# An antibody Fv against a YlbE-like protein

The surface this antibody covers lies toward the N-terminus of a YlbE-like protein from Bacillaceae. It is mostly helical, with a hydrophobic patch beside a run of basic side chains.

Target sequence: MRKDVMEQLRTNKELIEFVRAQPHWYRKLSRDPRDIYSAQIAALHHFEKTIPHKVQKFSNNVQMASMMMHMFSSMNSQS

Starting Fv: VH: EVQLVQSGPELKKPGASVKVSCKASGYNFTLYMINWVRQAPGQGLEWMGWILAFLDKSTYADDFKGRFVFSLDTSVSTAYLQISSLKAEDTAVYYCERDGGTSNWGQGTLVTVSS VL: DIQVTQSPSSLSASVGDRVTITCITSTDIDNDLNWYQQKPGKVPKLLISGASTLQPGVPSRFSGSGSGTDFTLTISSLQPEDVATYYCLQDESDPHTFGQGTKVEIK

Structure prediction before any mutation:
Amino acid sequence: MRKDVMEQLRTNKELIEFVRAQPHWYRKLSRDPRDIYSAQIAALHHFEKTIPHKVQKFSNNVQMASMMMHMFSSMNSQS
Amino acid sequence: EVQLVQSGPELKKPGASVKVSCKASGYNFTLYMINWVRQAPGQGLEWMGWILAFLDKSTYADDFKGRFVFSLDTSVSTAYLQISSLKAEDTAVYYCERDGGTSNWGQGTLVTVSS
Amino acid sequence: DIQVTQSPSSLSASVGDRVTITCITSTDIDNDLNWYQQKPGKVPKLLISGASTLQPGVPSRFSGSGSGTDFTLTISSLQPEDVATYYCLQDESDPHTFGQGTKVEIK
């Protein structure tokens, strides 16, 4: 499992709750970390149907994780 | 490298119990699902279920709900399959498989149930 | 539970032949179908994940295709070392479901 994907699962309570409810996404992420984007979209659709008041929090957490991954990538490429 | 090393063959009588071990190495044990798969002699593969430490979750196929129990000991990176009230039809090779990224299989454990 | 019907149950072909094995599922599973090879006396080996993704170290004569309910494993030119039983597995939902297997032999 790629470190950036694991960080999102550890820090995004809504995403990990979604993955617990639909464990095939955990398997997909273990096989191909690029599936994180599809998982986020699927989670968003799930939350819109079940817990719509959490949609904004989830979107913010996804955006924050992307910004952190971009900063880490920039730091690695400079070393 | 990823390795799954299973315990040795077991010969049991009907009504007994058995515990098969699957010791994992070469990866972070808690982050990957362990599948259990059964293969009776001369038969196909049969998915039994999976267990995952990270999600604190396990799932069993219907035919394996009850007498079959998955567990983990993360301190020694080992998965277990326990079968109680053994029946002759439980005679099979039992495989553990690490799922995700790549697929890695244990060597299998033959459990023979005979009166 | 998702039913998986694999065909044929066995086949015999000559070295160099194109071999096709199919799996049909009872419901749409998107691309969540995997193909395994089990050589006689050996443990199963994953060949293809996600319907079409060839695993590292697997010869390019193996390919997978399909989505939804109809899936195909193809061996473009059968080799002697391909004698095995092949299984598909759906892992879209629990319980996961293996096909019954296809035994491939050389004439």

Every structure and outcome here is computed, so each effect on binding is a plausible estimate that nobody has measured. Numbering runs sequentially along each chain. Antibody residues carry VH or VL, and residues without a chain label belong to the target.

At the start, VH F54 and VH L55 cover the hydrophobic patch around M6, L9, I16, V19 and Y26. VH D99, VL D91 and VL D32 supply acids to the basic run of R27, K28 and R31. Each candidate is compared with the parent, the best design up to that point.

## The hydrophobic patch

How does VH L55D affect the bound state? It is predicted to be greatly destabilised. The leucine, in CDR-H2, lies against V19, R20 and Y26, and its backbone hydrogen-bonds to R20. With aspartate, no reliable bound arrangement emerges. An acid near an arginine may look attractive, but it probably sacrifices nonpolar contact and puts a charge where water is scarce.

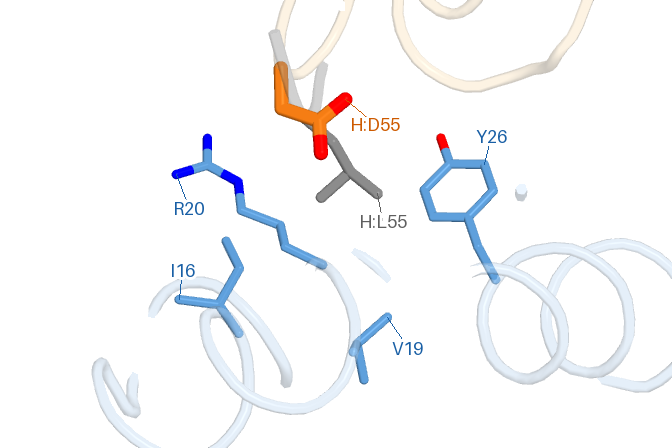
VH L55D beside I16, V19, R20 and Y26, with the old side chain in gray, the new one in orange and target residues in blue. Here and below, any dashes link polar atoms that lie close in one sampled model; only those that persist from model to model count as bonds in the text.

## Around S30 and R31

Does binding rise after VH G100R? No, it is predicted to fall. This CDR-H3 glycine only grazes S30 and R31, and the arginine candidate cannot be placed on the target with confidence. A long, positive side chain may be unwelcome so near R31.

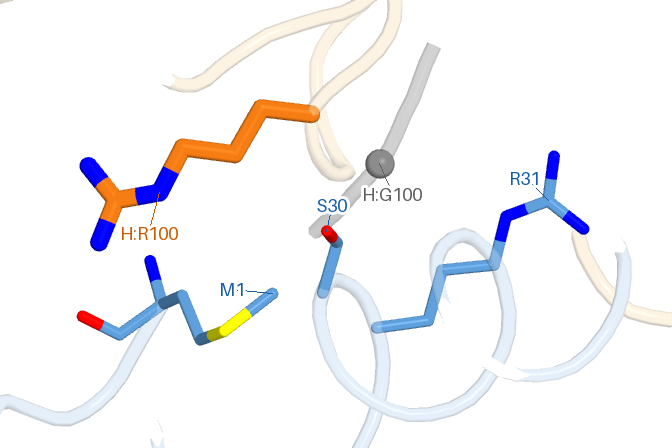
VH G100R near M1, S30 and R31.

Were the antibody to carry VL N34E, how would it fare? It is expected to be about level with the parent. The CDR-L1 asparagine brushes R31, whereas glutamate forms a salt bridge to it. R31 already pairs with VH D99 and VL D91, so another acid may add too little to repay the cost of shedding its water.

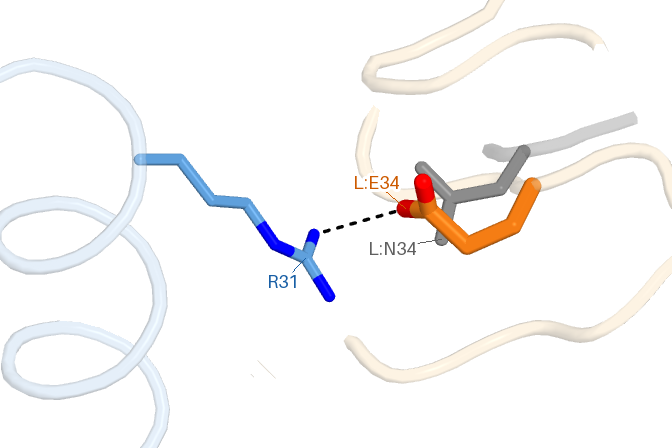
VL N34E beside R31.

Will the target be held less tightly after VH G100P? No, about as tightly, by prediction. Proline rests against R27 and S30, making more contact than glycine did. However, VH Y32 loses its hydrogen bond to the M1 backbone, VH M33 comes away from P23, and VH D99 no longer lies against R27. Gains and losses seem to cancel, and the starting design remains the parent.

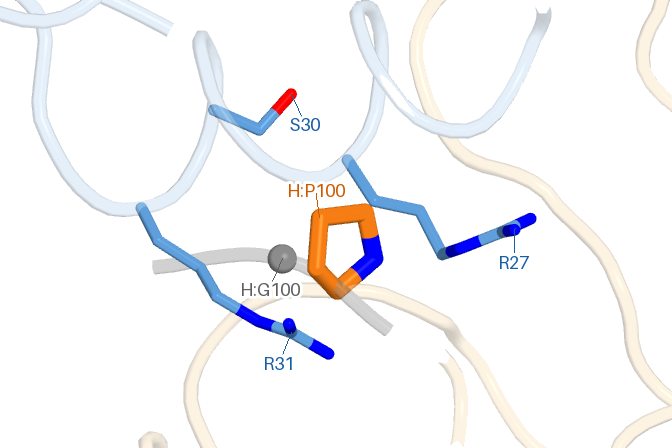
VH G100P with R27, S30 and R31.

What does VH G101E do to the bound state? The prediction is that it stabilises it. The glycine makes a backbone-to-backbone hydrogen bond with S30. Glutamate keeps this and adds a hydrogen bond to the backbone of M1, although VH L55 loses contact with V19. Securing the target's N-terminus plausibly explains the gain, and this candidate becomes the parent.

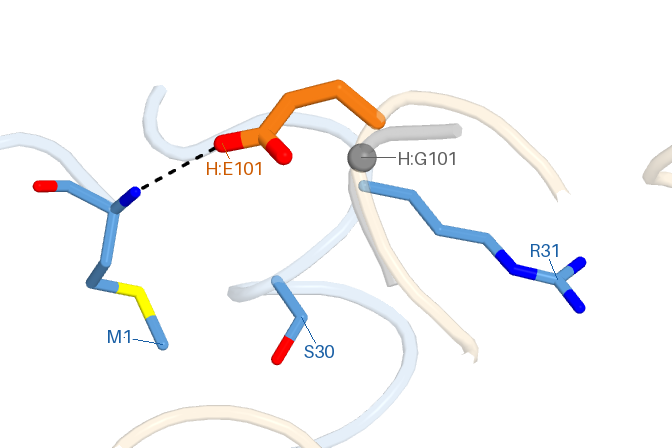
VH G101E with M1, S30 and R31.

## The edge near R20

Does VH D56T increase binding? No, computed binding stays flat. Aspartate and threonine alike make only glancing contact with R20 from this CDR-H2 position, which suggests that the negative charge contributes little.

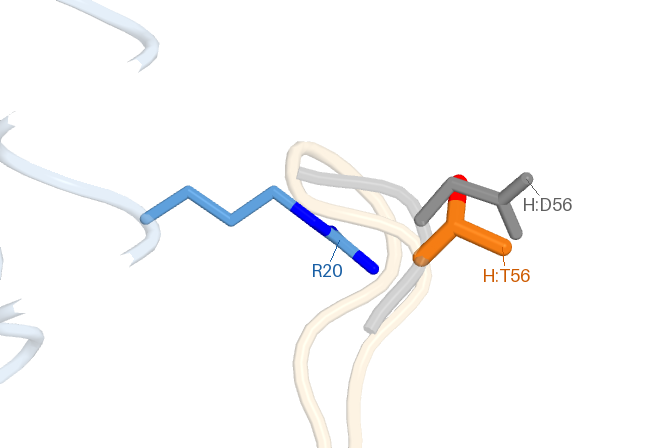
VH D56T near R20.

How would a candidate with VH D56Q compare? It is predicted to be on a par with the parent. Glutamine is longer than aspartate but still only skims R20, and VH L55 regains contact with V19 to no evident benefit. Neither mutation at this position is kept.

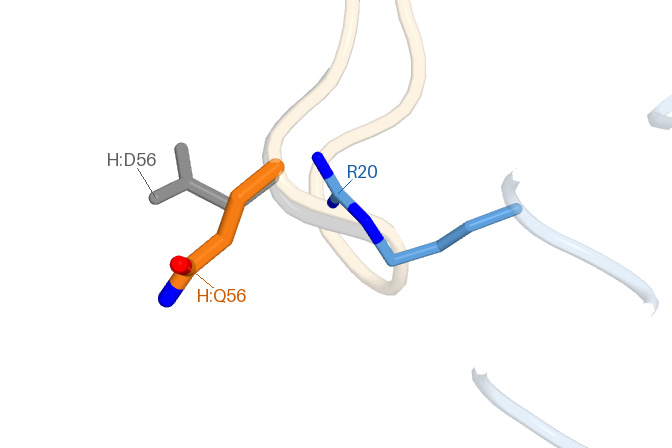
VH D56Q near R20.

## The target's N-terminus

Does VH Y32R loosen the hold on the target? Yes, the modelled hold is far looser. The CDR-H1 tyrosine sits against M1 and S30 and hydrogen-bonds to the M1 backbone. Arginine makes only faint contact with M1, Y26 and S30, and VH E101 also loses its bond to M1. New contacts from VH G100 and VH E101 to R31, and from VH L55 to V19, do not compensate. The tyrosine appears to hold the N-terminus in place for its neighbour too.

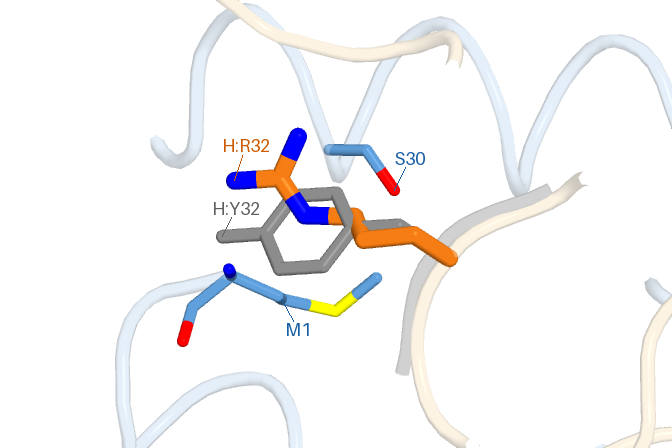
VH Y32R beside M1 and S30.

How does the bound state respond to VH E101D? It is expected to be destabilised. The charge is the same, but the side chain is one carbon shorter. Glutamate's hydrogen bonds to the backbones of M1 and S30 both disappear, leaving aspartate just within reach of S30 and R31, while VH L55 recovers V19. Reach evidently matters here, so the glutamate stays.

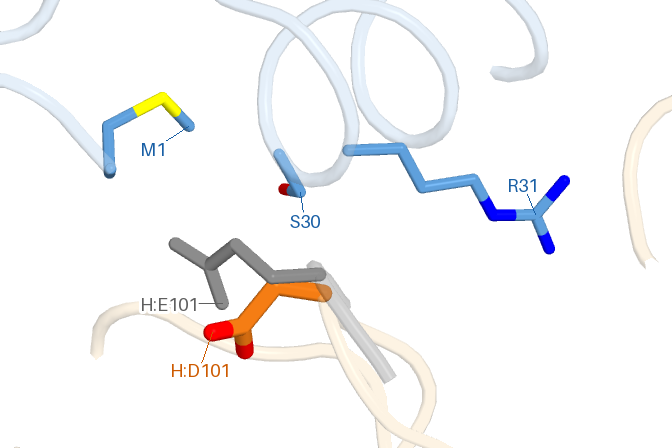
VH E101D with M1, S30 and R31.

## Around R27

Is binding stronger after VL H96F? Yes, it is predicted to rise. The CDR-L3 histidine lies against R27 and hydrogen-bonds to it, and phenylalanine keeps only the packing. The surroundings of R27 also rearrange: it gains a salt bridge with VH D99 and close contact with VL D91, while losing a salt bridge with VL D94 and a hydrogen bond to the VL D91 backbone. A nonpolar ring may cradle the arginine while leaving its charged tip to the acids. This candidate, carrying VH G101E and VL H96F, becomes the parent.

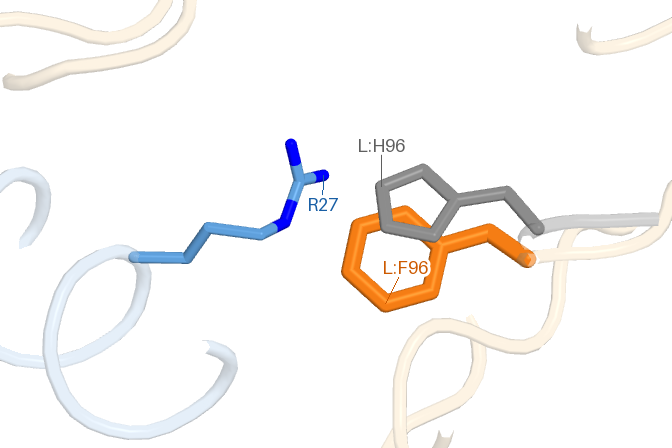
VL H96F beside R27.

## The rim from M1 to P23

How would the antibody fare with VH L31R? Much like the parent, the prediction says. Arginine preserves this CDR-H1 leucine's contact with M6 and its backbone hydrogen bond to Y26. It also brings a like charge close to R10, and VH Y32 no longer rests on M1. Its long aliphatic stem probably stands in adequately for leucine, but the mutation is not kept.

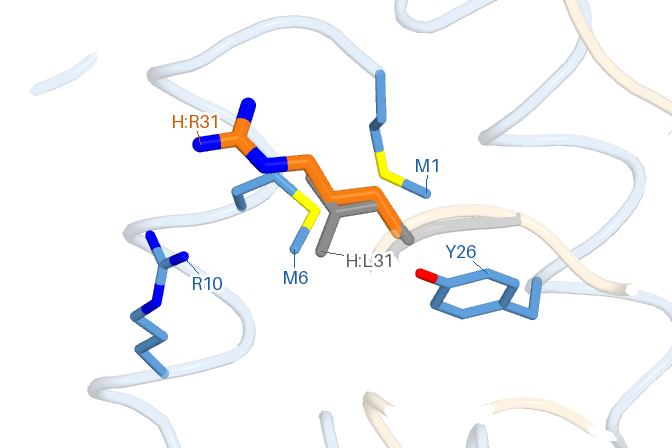
VH L31R with M1, M6, R10 and Y26.

Is the target bound less tightly after VH K57H? Yes, predicted binding weakens. From CDR-H2, lysine hydrogen-bonds to the backbone of R20. Histidine makes no lasting contact with the target, and VH L55 slips away from I16. The shorter, stiffer side chain presumably cannot span the gap.

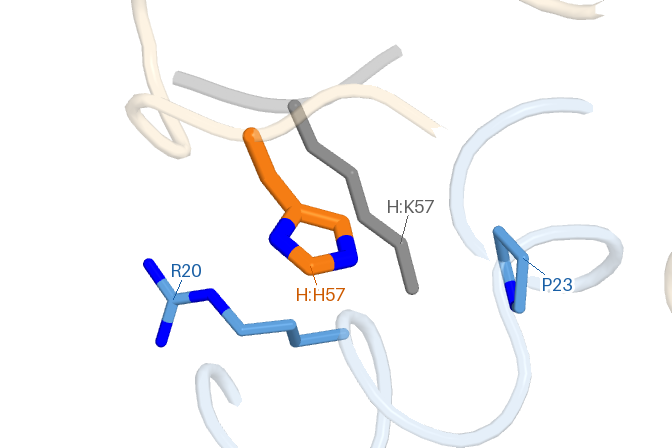
VH K57H near R20 and P23.

What is the effect of VH L31W on the bound state? It is computed to be more stable. Tryptophan retains the contact with M6 and the backbone bond to Y26, and extends over M1 and K3. Its broad ring probably covers nonpolar surface that neither leucine nor arginine does. This candidate takes over as the parent.

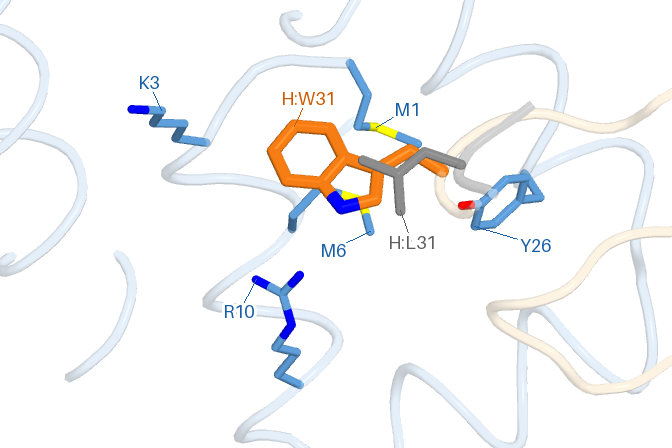
VH L31W with M1, K3, M6, R10 and Y26.

## Between I16 and Y26

Does binding rise with VH L55K? No, it is predicted to fall sharply. In this parent, leucine nestles among I16, V19, R20 and Y26, but the lysine candidate finds no convincing placement. Since aspartate also fared badly, the likely problem is a charge of either sign in a hydrophobic site.

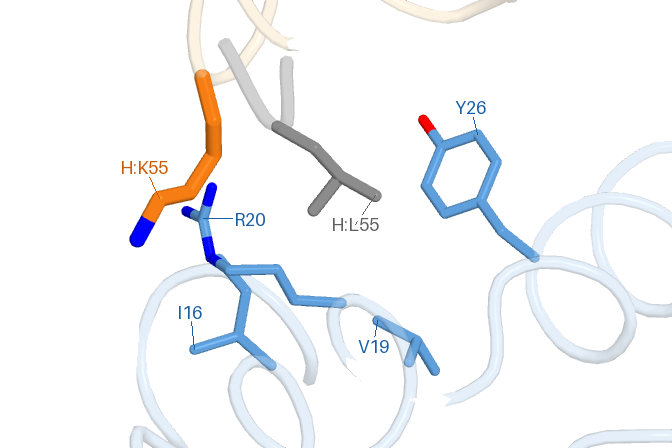
VH L55K laid onto the parent's pose, beside I16, V19, R20 and Y26.

Were the antibody to carry VH L55Y, where would it stand? It is expected to bind less well than the parent. Tyrosine keeps the leucine's contacts and adds hydrogen bonds to the backbones of I16 and R20. Elsewhere, though, VH F54 loses L9, VH W31 loses M1, and the bond from VH E101 to M1 breaks. The larger ring may shift the whole fit, costing more than it gains locally, so leucine stays.

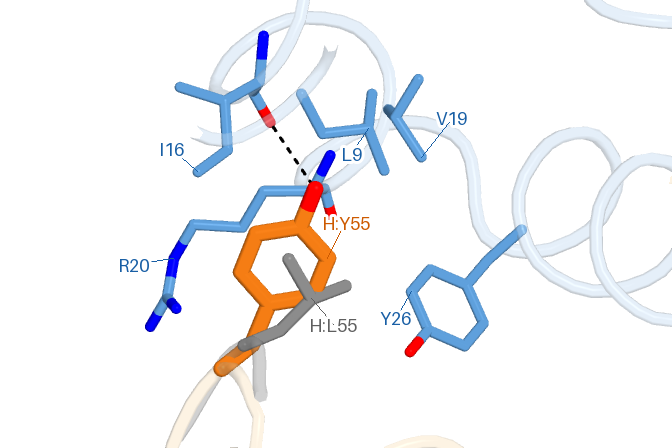
VH L55Y with L9, I16, V19, R20 and Y26.

## What this surface asks of an antibody

The best design carries VH L31W, VH G101E and VL H96F. It is predicted to bind far better than the starting Fv, with moderate confidence in the modelled interface.

Final Fv: VH: EVQLVQSGPELKKPGASVKVSCKASGYNFTWYMINWVRQAPGQGLEWMGWILAFLDKSTYADDFKGRFVFSLDTSVSTAYLQISSLKAEDTAVYYCERDGETSNWGQGTLVTVSS VL: DIQVTQSPSSLSASVGDRVTITCITSTDIDNDLNWYQQKPGKVPKLLISGASTLQPGVPSRFSGSGSGTDFTLTISSLQPEDVATYYCLQDESDPFTFGQGTKVEIK

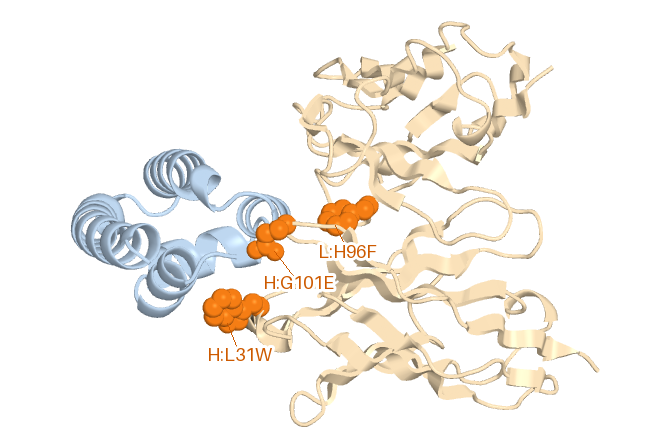
The final complex, with the target in pale blue, the antibody in pale orange and the side chains that differ from the start as orange spheres.

At the hydrophobic patch, the predictions favor a compact, nonpolar leucine at VH 55, with lysine at VH 57 reaching the R20 backbone. Around the N-terminus, they favor aromatic rings at VH 31 and VH 32, and a glutamate at VH 101 long enough to reach M1. At the basic run, they favor phenylalanine at VL 96 against R27. The acids VH D99, VL D91 and VL D32 also carry the modelled interface, as do VH M33 and VH F54, though none of these is tested by mutation.

The predictions argue against charge or a bulky ring at VH 55, arginine at VH 32 or VH 100, and shorter replacements for VH K57 or VH E101. Little is expected from varying VH 56 or from offering R31 another acid at VL 34. On this surface, a new contact seems to help only when the rest of the fit survives it.